# Nanobody variants against the bacterial toxin HicA

Target, HicA: MSQQFPSLTTQKLVRFFLRQGFYEDRQSGSHLTLKHSDGRCVTVPIHTGKDIGKGLLSKIIKGAGYSVEEFNQLR

Starting nanobody, numbered sequentially along the chain: QVQLVESGGGLVQAGGSLRLSCAVSGRTSSIRAMGWFRQAPGKEREFVATIGRPLDVTLYADSVKGRFTISRDTAKNMVFLQMNSLKIEDTALYYCAVRDRPSYSYPIGEDGYDYWGQGTQVTVSS

Co-folded model of the target and the binder:
Amino acid sequence: MSQQFPSLTTQKLVRFFLRQGFYEDRQSGSHLTLKHSDGRCVTVPIHTGKDIGKGLLSKIIKGAGYSVEEFNQLR
Amino acid sequence: QVQLVESGGGLVQAGGSLRLSCAVSGRTSSIRAMGWFRQAPGKEREFVATIGRPLDVTLYADSVKGRFTISRDTAKNMVFLQMNSLKIEDTALYYCAVRDRPSYSYPIGEDGYDYWGQGTQVTVSS
């Protein structure tokens, strides 16, 4: 059975990346940029307490190099 | 120019609770994150919990998640660690730490924190 990405708030997504070793690079208006020492960079739209759409969540996570399975196990 | 003073440590039985406090003084307007670390005898200092930028996210070490809660009172320039369901393994010297630099360091690493308190001892007995 294939796994799907869960609904997540912006805060929970940012917490996931911080646990993975990302750190804040900058915050510009409605976006937060996080970097990793391995060169990866992600940009997270900042919305107070609202869930991130599953399509956008998928793009952000996969763009950072995580499979659905990895993300669900590590979050 | 930031000074930190921890308090609230002590002797407690396993299963008990303690609340640690850290009073922060000096130039506090530039503080970006506050955290707690601990060091047991013969071990390296380890991350416990942090709160701050970005987005006031809280992070906890796996060993304390669900039992400890970090919080802060900005009006009083204080940070707290509520420790519940204490275990013998939680025995350690607990340090408060703050980060005031714009540099973006890993929130779980000691290198990400600029100022440190002297520590308060927590001893958990069976």
């Amino acid at each position: 059975m294939s796994q799907q990405f869960p609904s997540l708030t912006t805060q929970k997504l940012v917490r996931f990346f911080l646990r993975q070793g990302f750190y804040e690079d900058r915050q510009s208006g409605s976006h937060l940029t996080l970097k990793h020492s391995d060169g990866r960079c992600v940009t997270v739209p900042i919305h107070t307490g609202k869930d991130i759409g599953k399509g956008l969540l998928s793009k952000i996570i996969k763009g950072a190099g995580y499979s659905v399975e990895e993300f669900n196990q590590l979050r | 120019q930031v000074q930190l003073v921890e308090s609230g440590g002590g002797l407690v039985q396993a299963g008990g609770s303690l609340r640690l406090s850290c009073a922060v003084s000096g130039r506090t307007s530039s503080i970006r994150a506050m955290g707690w670390f601990r060091q047991a005898p013969g071990k390296e200092r380890e991350f416990v919990a942090t709160i701050g930028r970005p987005l006031d996210v809280t992070l906890y070490a796996d060993s304390v998640k669900g039992r400890f809660t970090i919080s802060r009172d900005t009006a009083k320039n204080m940070v707290f660690l509520q420790m519940n369901s204490l275990k013998i393994e939680d025995t350690a010297l607990y340090y408060c730490a703050v980060r005031d630099r714009p540099s973006y360091s890993y929130p779980i690493g000691e290198d990400g924190y600029d100022y440190w308190g002297q520590g308060t001892q927590v001893t958990v007995s069976s």

The structures and binding effects described here are computed predictions, however plausible, and none has been measured.

## 1. Arg32Lys, Tyr104Lys, Tyr106Trp, Ile108Leu

With Arg32Lys in CDR1 and Tyr104Lys, Tyr106Trp and Ile108Leu in CDR3, the variant is a far better predicted binder than the start and becomes the running best. Tyr104 lay against target Tyr23 and Glu24; Lys104 keeps Tyr23 and forms a salt bridge with target Asp25. Trp106 retains the contact with target Gly21, gives up Tyr23 and hydrogen-bonds to the backbone of Leu18. Binder Pro107 also reaches Leu18 as Val57 withdraws from it. The new polar bonds may explain the gain, though no swap is isolated.

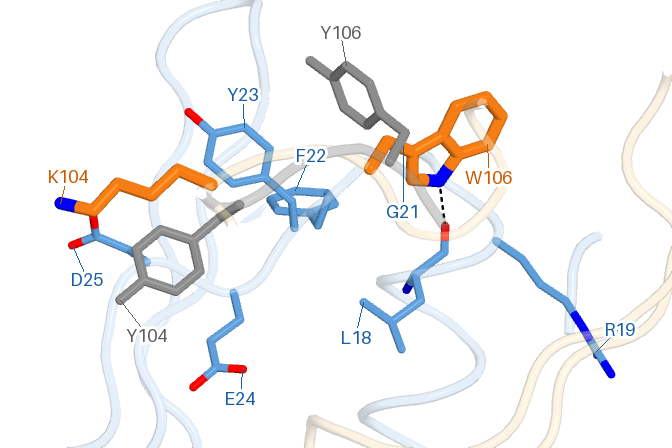
Tyr106Trp and Tyr104Lys near target Leu18, Gly21, Tyr23 and Asp25, with old side chains gray, new ones orange and target residues blue. These views use one predicted model apiece and draw its polar contacts as dashes; the text goes by what most predictions agree on, which may be fewer bonds.

## 2. Pro54Leu, Ser105Leu, Trp106Pro

Pro54Leu in CDR2, with Ser105Leu and Trp106Pro in CDR3, greatly underperforms the running best in silico. Pro54 sat against target Leu18, Glu24 and Leu32, and Trp106 supplied a hydrogen bond. Removing one proline and adding another could reshape both loops, but no reliable pose emerges to show it.

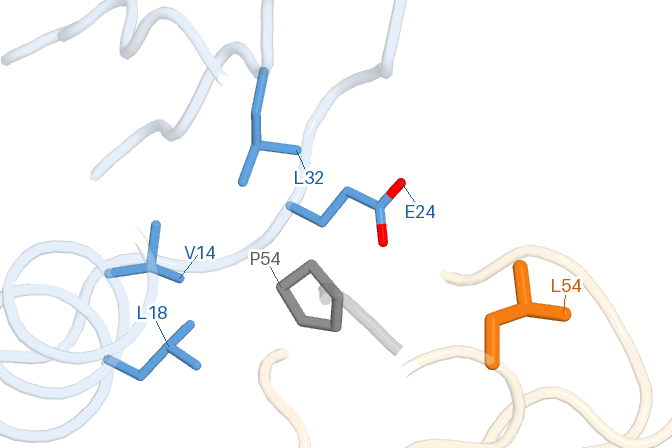
Pro54Leu laid onto the earlier pose, beside target Leu18, Glu24 and Leu32.

## 3. Ser103Thr, Ser105Leu, Trp106Pro

The CDR3 swaps Ser103Thr, Ser105Leu and Trp106Pro yield a better predicted binder, and all three are kept. Pro106 still touches target Gly21, while Thr103 and Leu105 only graze Tyr23. The tryptophan's hydrogen bond and the Lys104 salt bridge both vanish, so contacts do not explain the gain; proline may stiffen the loop. Variant 2 shared two of these swaps, which points to Pro54Leu as a liability in that setting.

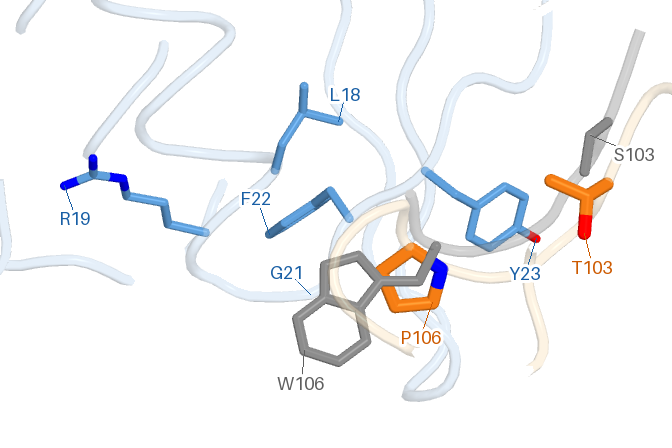
Trp106Pro and Ser103Thr near target Gly21 and Tyr23.

## 4. Leu55Val, Leu105Asn, Pro106Arg, Leu108Arg

Combining Leu55Val in CDR2 with Leu105Asn, Pro106Arg and Leu108Arg makes a much poorer predicted binder, with no dependable placement. Leu55 filled a hydrophobic patch of target Val14, Leu32 and Ile46, which the shorter valine may not span. Leu108 rested against target Arg19, where an arginine would face its own charge.

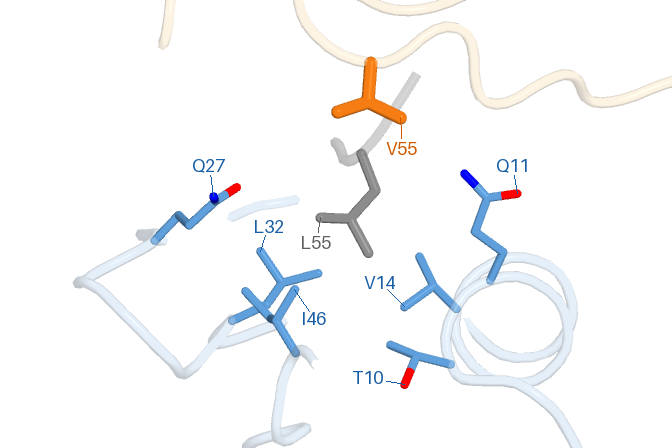
Leu55Val laid onto the earlier pose, near target Val14, Leu32 and Ile46.

## 5. Met34Thr, Gly52Thr, Gly112Ala

The variant carrying Met34Thr, Gly52Thr and Gly112Ala, one in each CDR, underperforms in silico. None of the old residues held a stable contact, and Thr52 merely brushes target Leu18. Next door, binder Arg53 loses its salt bridge to target Glu24, and Pro54 leaves Leu18 and Glu24. The added side chain may displace CDR2 in a way that Pro54 accommodates poorly.

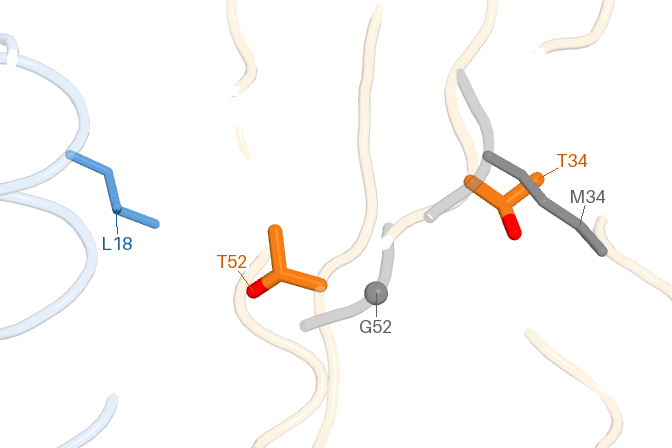
Gly52Thr and Met34Thr, with target Leu18.

## 6. Pro54Leu, Thr58Glu, Lys104Arg, Leu105Gly

A far poorer predicted binder results from Pro54Leu, Thr58Glu, Lys104Arg and Leu105Gly. Previously, the Thr58 backbone bonded to target Arg15 and Lys104 leaned on Tyr23. Losing proline and gaining glycine could loosen both loops, but the pose is too uncertain to assign a cause.

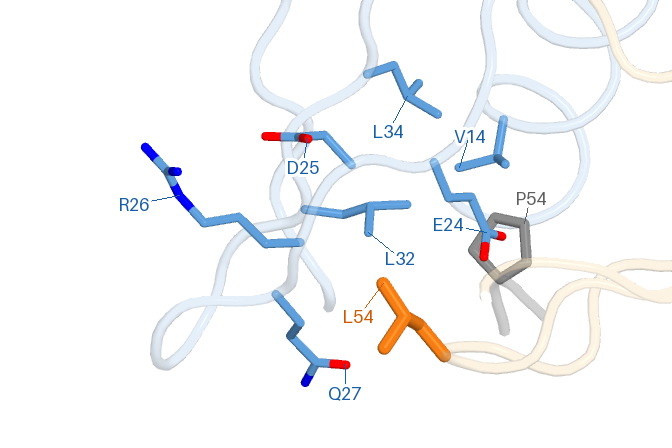
Pro54Leu near target Val14, Glu24, Gln27 and Leu32.

## 7. Val57Gln, Thr58Glu, Thr103Asn, Leu108Tyr

Val57Gln and Thr58Glu in CDR2, together with Thr103Asn and Leu108Tyr, underperform by a wide margin in silico. Val57 lay along target Gln11 and Arg15 in the helix; Gln57 instead meets Leu18 and bonds to the Phe22 backbone. Position 58 loses its bond to Arg15, Tyr108 leaves Arg19, and binder Leu59, Pro106 and Pro107 each shed a contact. The nanobody appears to slide, perhaps because a longer polar side chain suits the valine's site badly.

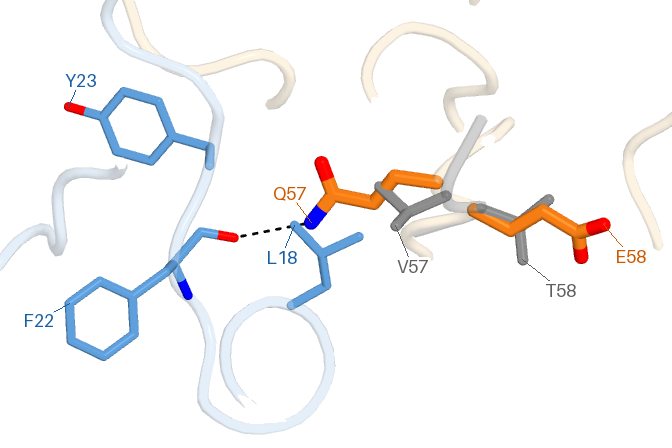
Val57Gln and Thr58Glu near target Leu18, Phe22 and Tyr23, with the old binder laid onto the new pose.

## 8. Arg53Gln, Lys104Ile, Leu105Pro, Pro106Ser

With Arg53Gln, Lys104Ile, Leu105Pro and Pro106Ser, the nanobody is a much poorer predicted binder and finds no convincing pose. Neutral glutamine cannot reproduce the salt bridge from Arg53 to target Glu24. Moving the proline back one position may also bend CDR3 away from target Gly21 and Tyr23.

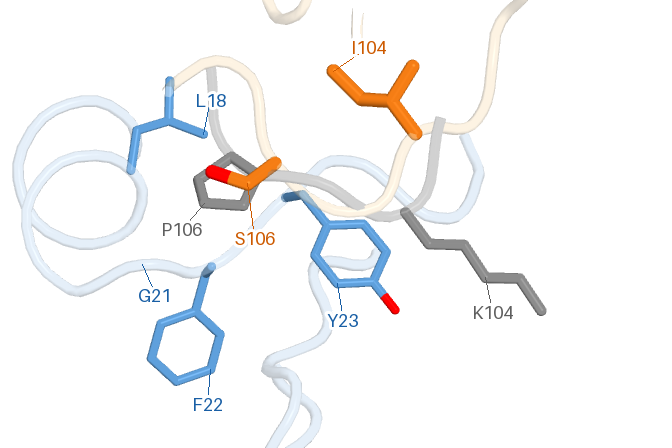
Pro106Ser and Lys104Ile near target Gly21 and Tyr23.

## 9. Arg53Ser, Pro54Leu, Pro102Ser

Arg53Ser, Pro54Leu and Pro102Ser together underperform severely in silico. Ser53 makes no lasting contact where arginine paired with target Glu24. Leu54 keeps Glu24 and Leu32 but trades the hydrophobic Leu18 for Arg26, while position 102 stays off the target. The altered CDR2 pair is the likelier cause.

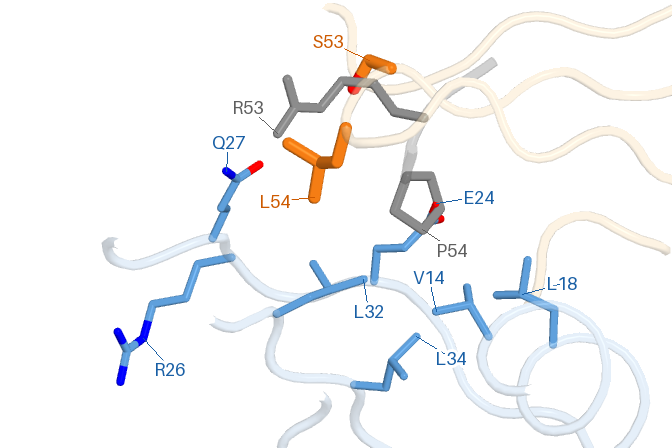
Pro54Leu and Arg53Ser near target Leu18, Glu24, Arg26 and Leu32.

## 10. Arg53Lys, Pro54Arg, Asp56Lys, Thr103Asp

The swaps Arg53Lys, Pro54Arg, Asp56Lys and Thr103Asp produce a far poorer predicted binder whose position is unresolved. Arg54 would put a charge where proline met target Leu18 and Leu32, and Asp103 would bring an acid near target Glu24. Either mismatch could contribute.

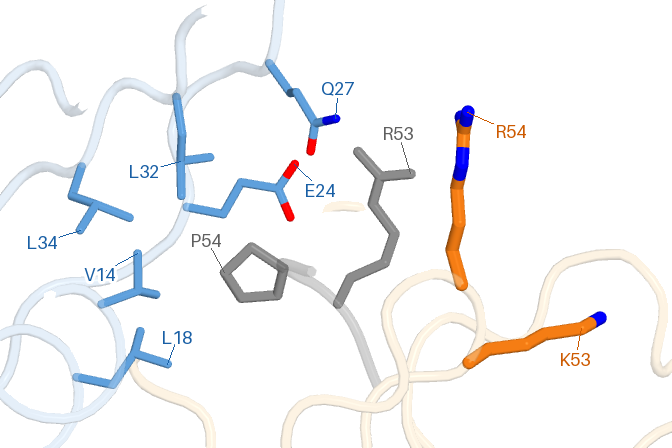
Pro54Arg and Arg53Lys laid onto the earlier pose, near target Leu18, Glu24 and Leu32.

## 11. Gly52Thr, Pro54Leu, Arg101Lys

Gly52Thr, Pro54Leu and Arg101Lys leave the variant about level with the running best in silico, and it is not kept. Leu54 exchanges target Leu18 and Glu24 for Gln27 while holding Leu32. The Asp56 backbone gains a bond to target Gln11 and Val57 reaches Val14, perhaps offsetting the loss of the Arg53 salt bridge and of Leu55's contact with Leu32. Thr52 and Leu54 each appeared separately in poorer variants, so they may suit each other.

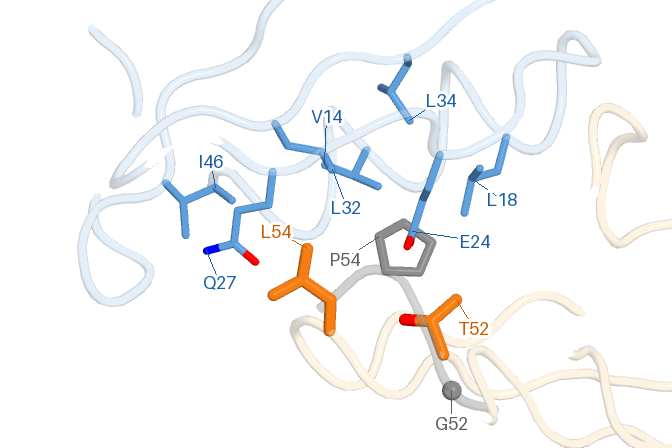
Pro54Leu and Gly52Thr near target Leu18, Glu24, Gln27 and Leu32.

## 12. Gly52Thr, Pro54Leu, Thr58Glu, Thr103Ser

Gly52Thr and Pro54Leu, now joined by Thr58Glu and Thr103Ser, outperform the running best in silico and are all carried forward. The neighbouring CDR2 residues rearrange as in variant 11, but Leu54 now nestles against target Leu32 and Ile46, a good match for an aliphatic side chain. Glu58 loses the backbone bond to target Arg15 and only skims it, though their opposite charges may help. Ser103 stays peripheral. Which difference from variant 11 matters is unresolved.

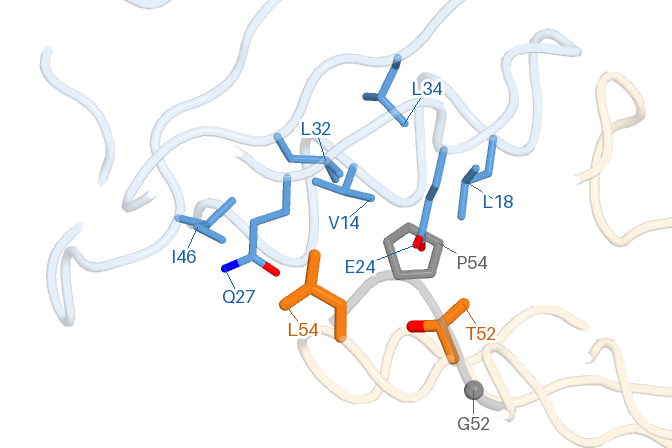
Pro54Leu and Gly52Thr near target Leu18, Glu24, Leu32 and Ile46.

## 13. Lys104Arg, Leu105Ile, Pro106Ser

Three adjacent CDR3 swaps, Lys104Arg, Leu105Ile and Pro106Ser, give a poorer predicted binder. Arg104 and Ile105 meet target Tyr23 much as their predecessors did. Ser106, however, only grazes target Gly21, and binder Pro107 lifts off Leu18. This suggests that the proline ring at 106 helps seat the loop.

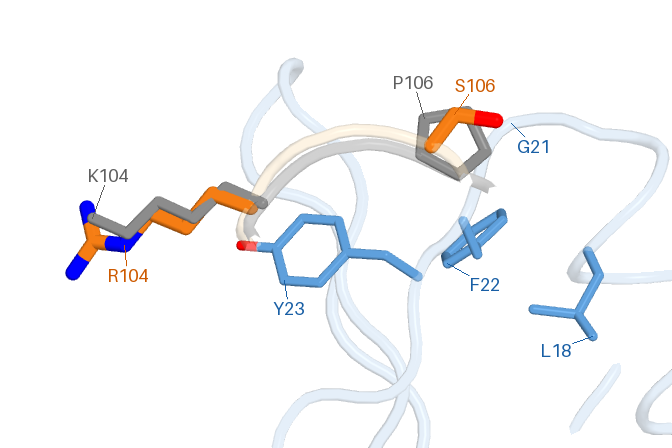
Pro106Ser and Lys104Arg near target Leu18, Gly21 and Tyr23.

## 14. Leu54Phe, Leu59Met, Pro106Tyr, Leu108Phe

The variant with Leu54Phe, Leu59Met, Pro106Tyr and Leu108Phe markedly underperforms in silico. Met59 preserves the leucine's contacts. Phe54 leaves target Ile46 and spreads over Glu24, Arg26, Gln27 and Leu32, and Thr52 gains contacts too. Meanwhile binder Leu55 loses Val14, Asp56 loses Gln11, and positions 104, 106 and 108 let go of Tyr23, Gly21 and Arg19. The added rings may pry both loops from their seats.

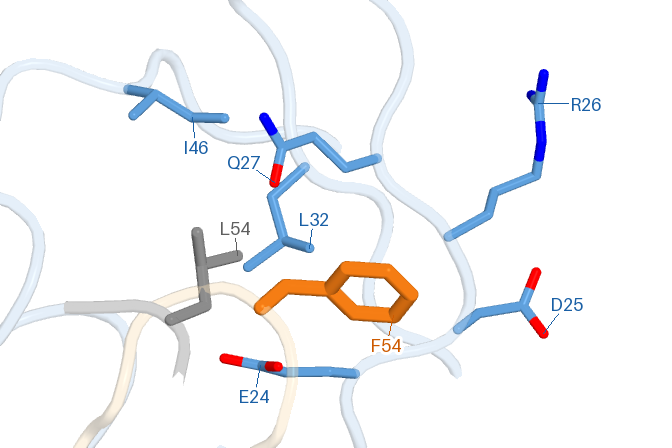
Leu54Phe near target Glu24, Arg26, Gln27, Leu32 and Ile46.

## 15. Asp56Asn, Ser103Gly, Pro107Ala, Leu108Phe

Asp56Asn, Ser103Gly, Pro107Ala and Leu108Phe make a much poorer predicted binder. Asn56 lacks the backbone bond to target Gln11, Ala107 no longer reaches Leu18, and Phe108 moves from Arg19 to Gly21. Binder Leu54 and Leu59 also lose Ile46 and Arg15, respectively. A weakened hold along the target helix is a plausible cause.

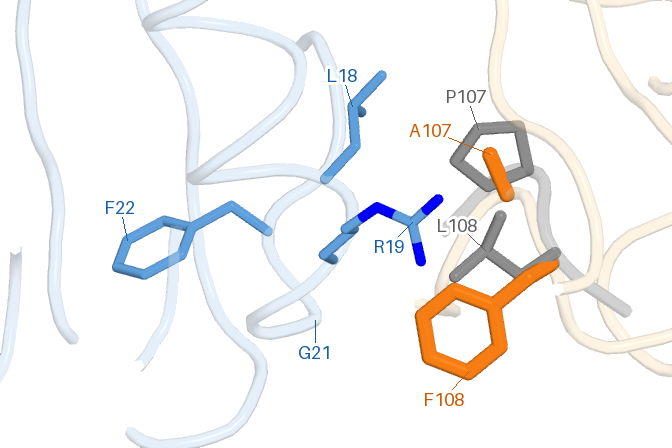
Leu108Phe and Pro107Ala near target Leu18, Arg19 and Gly21.

## 16. Arg99Val, Pro102Ser, Gly112Ala, Asp114Ser

With Arg99Val, Pro102Ser, Gly112Ala and Asp114Ser in CDR3, the variant is a better predicted binder and becomes the running best. None of these positions steadily touches the target before or after. Elsewhere, binder Lys32 gains a hydrogen bond to the backbone of target Glu24, and Thr52 settles against that residue. The effect is presumably indirect, through loop shape.

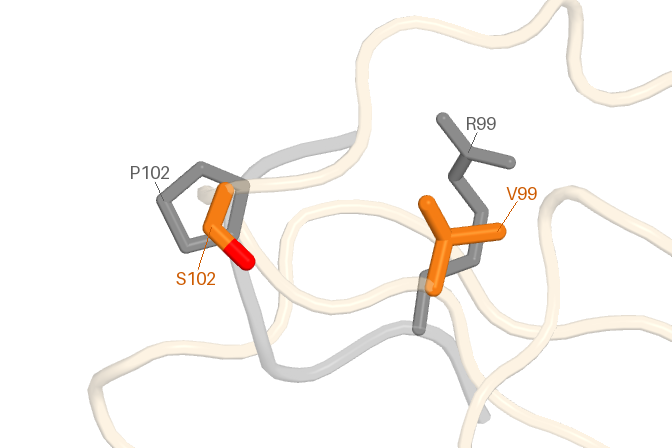
Arg99Val and Pro102Ser, with no target residue close enough to be drawn.

## The final design and what HicA favors

Variant 16 is the best overall and a far better predicted binder than the start, with a confidently modelled interface. It accumulates variants 1, 3, 12 and 16, with position 103 restored to serine.

Final nanobody: QVQLVESGGGLVQAGGSLRLSCAVSGRTSSIKAMGWFRQAPGKEREFVATITRLLDVELYADSVKGRFTISRDTAKNMVFLQMNSLKIEDTALYYCAVVDRSSKLPPLGEDAYSYWGQGTQVTVSS

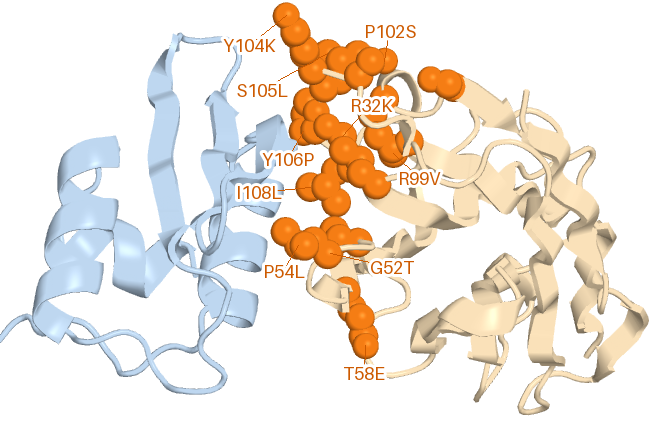
The final complex, with the target pale blue, the binder pale orange and side chains that differ from the start as orange spheres.

The predictions favor aliphatic CDR2 side chains: Leu54 at target Gln27 and Leu32, Leu55 at Val14, and Val57 and Leu59 along the helix from Gln11 to Arg19. Leu54 is favored only in the company of Thr52. Polar anchors come from the backbones of binder Leu55 and Asp56 to target Gln11, from Lys32 to the Glu24 backbone, and from framework Tyr60 and Asp62 to Arg19, although binder Lys65 remains near that like charge.

In CDR3, they favor Lys104 against target Tyr23, compact prolines at 106 and 107 against Gly21 and Leu18, and Leu108 against Arg19. Arg53 seems worth keeping even without its salt bridge, since every variant replacing it fares far worse in silico.

The predictions disfavor aromatic or positive side chains at 54 and 108, a shorter one at 55, a polar one at 57, and replacement of either CDR3 proline. Because every variant combines several swaps, these single-position preferences remain inferences.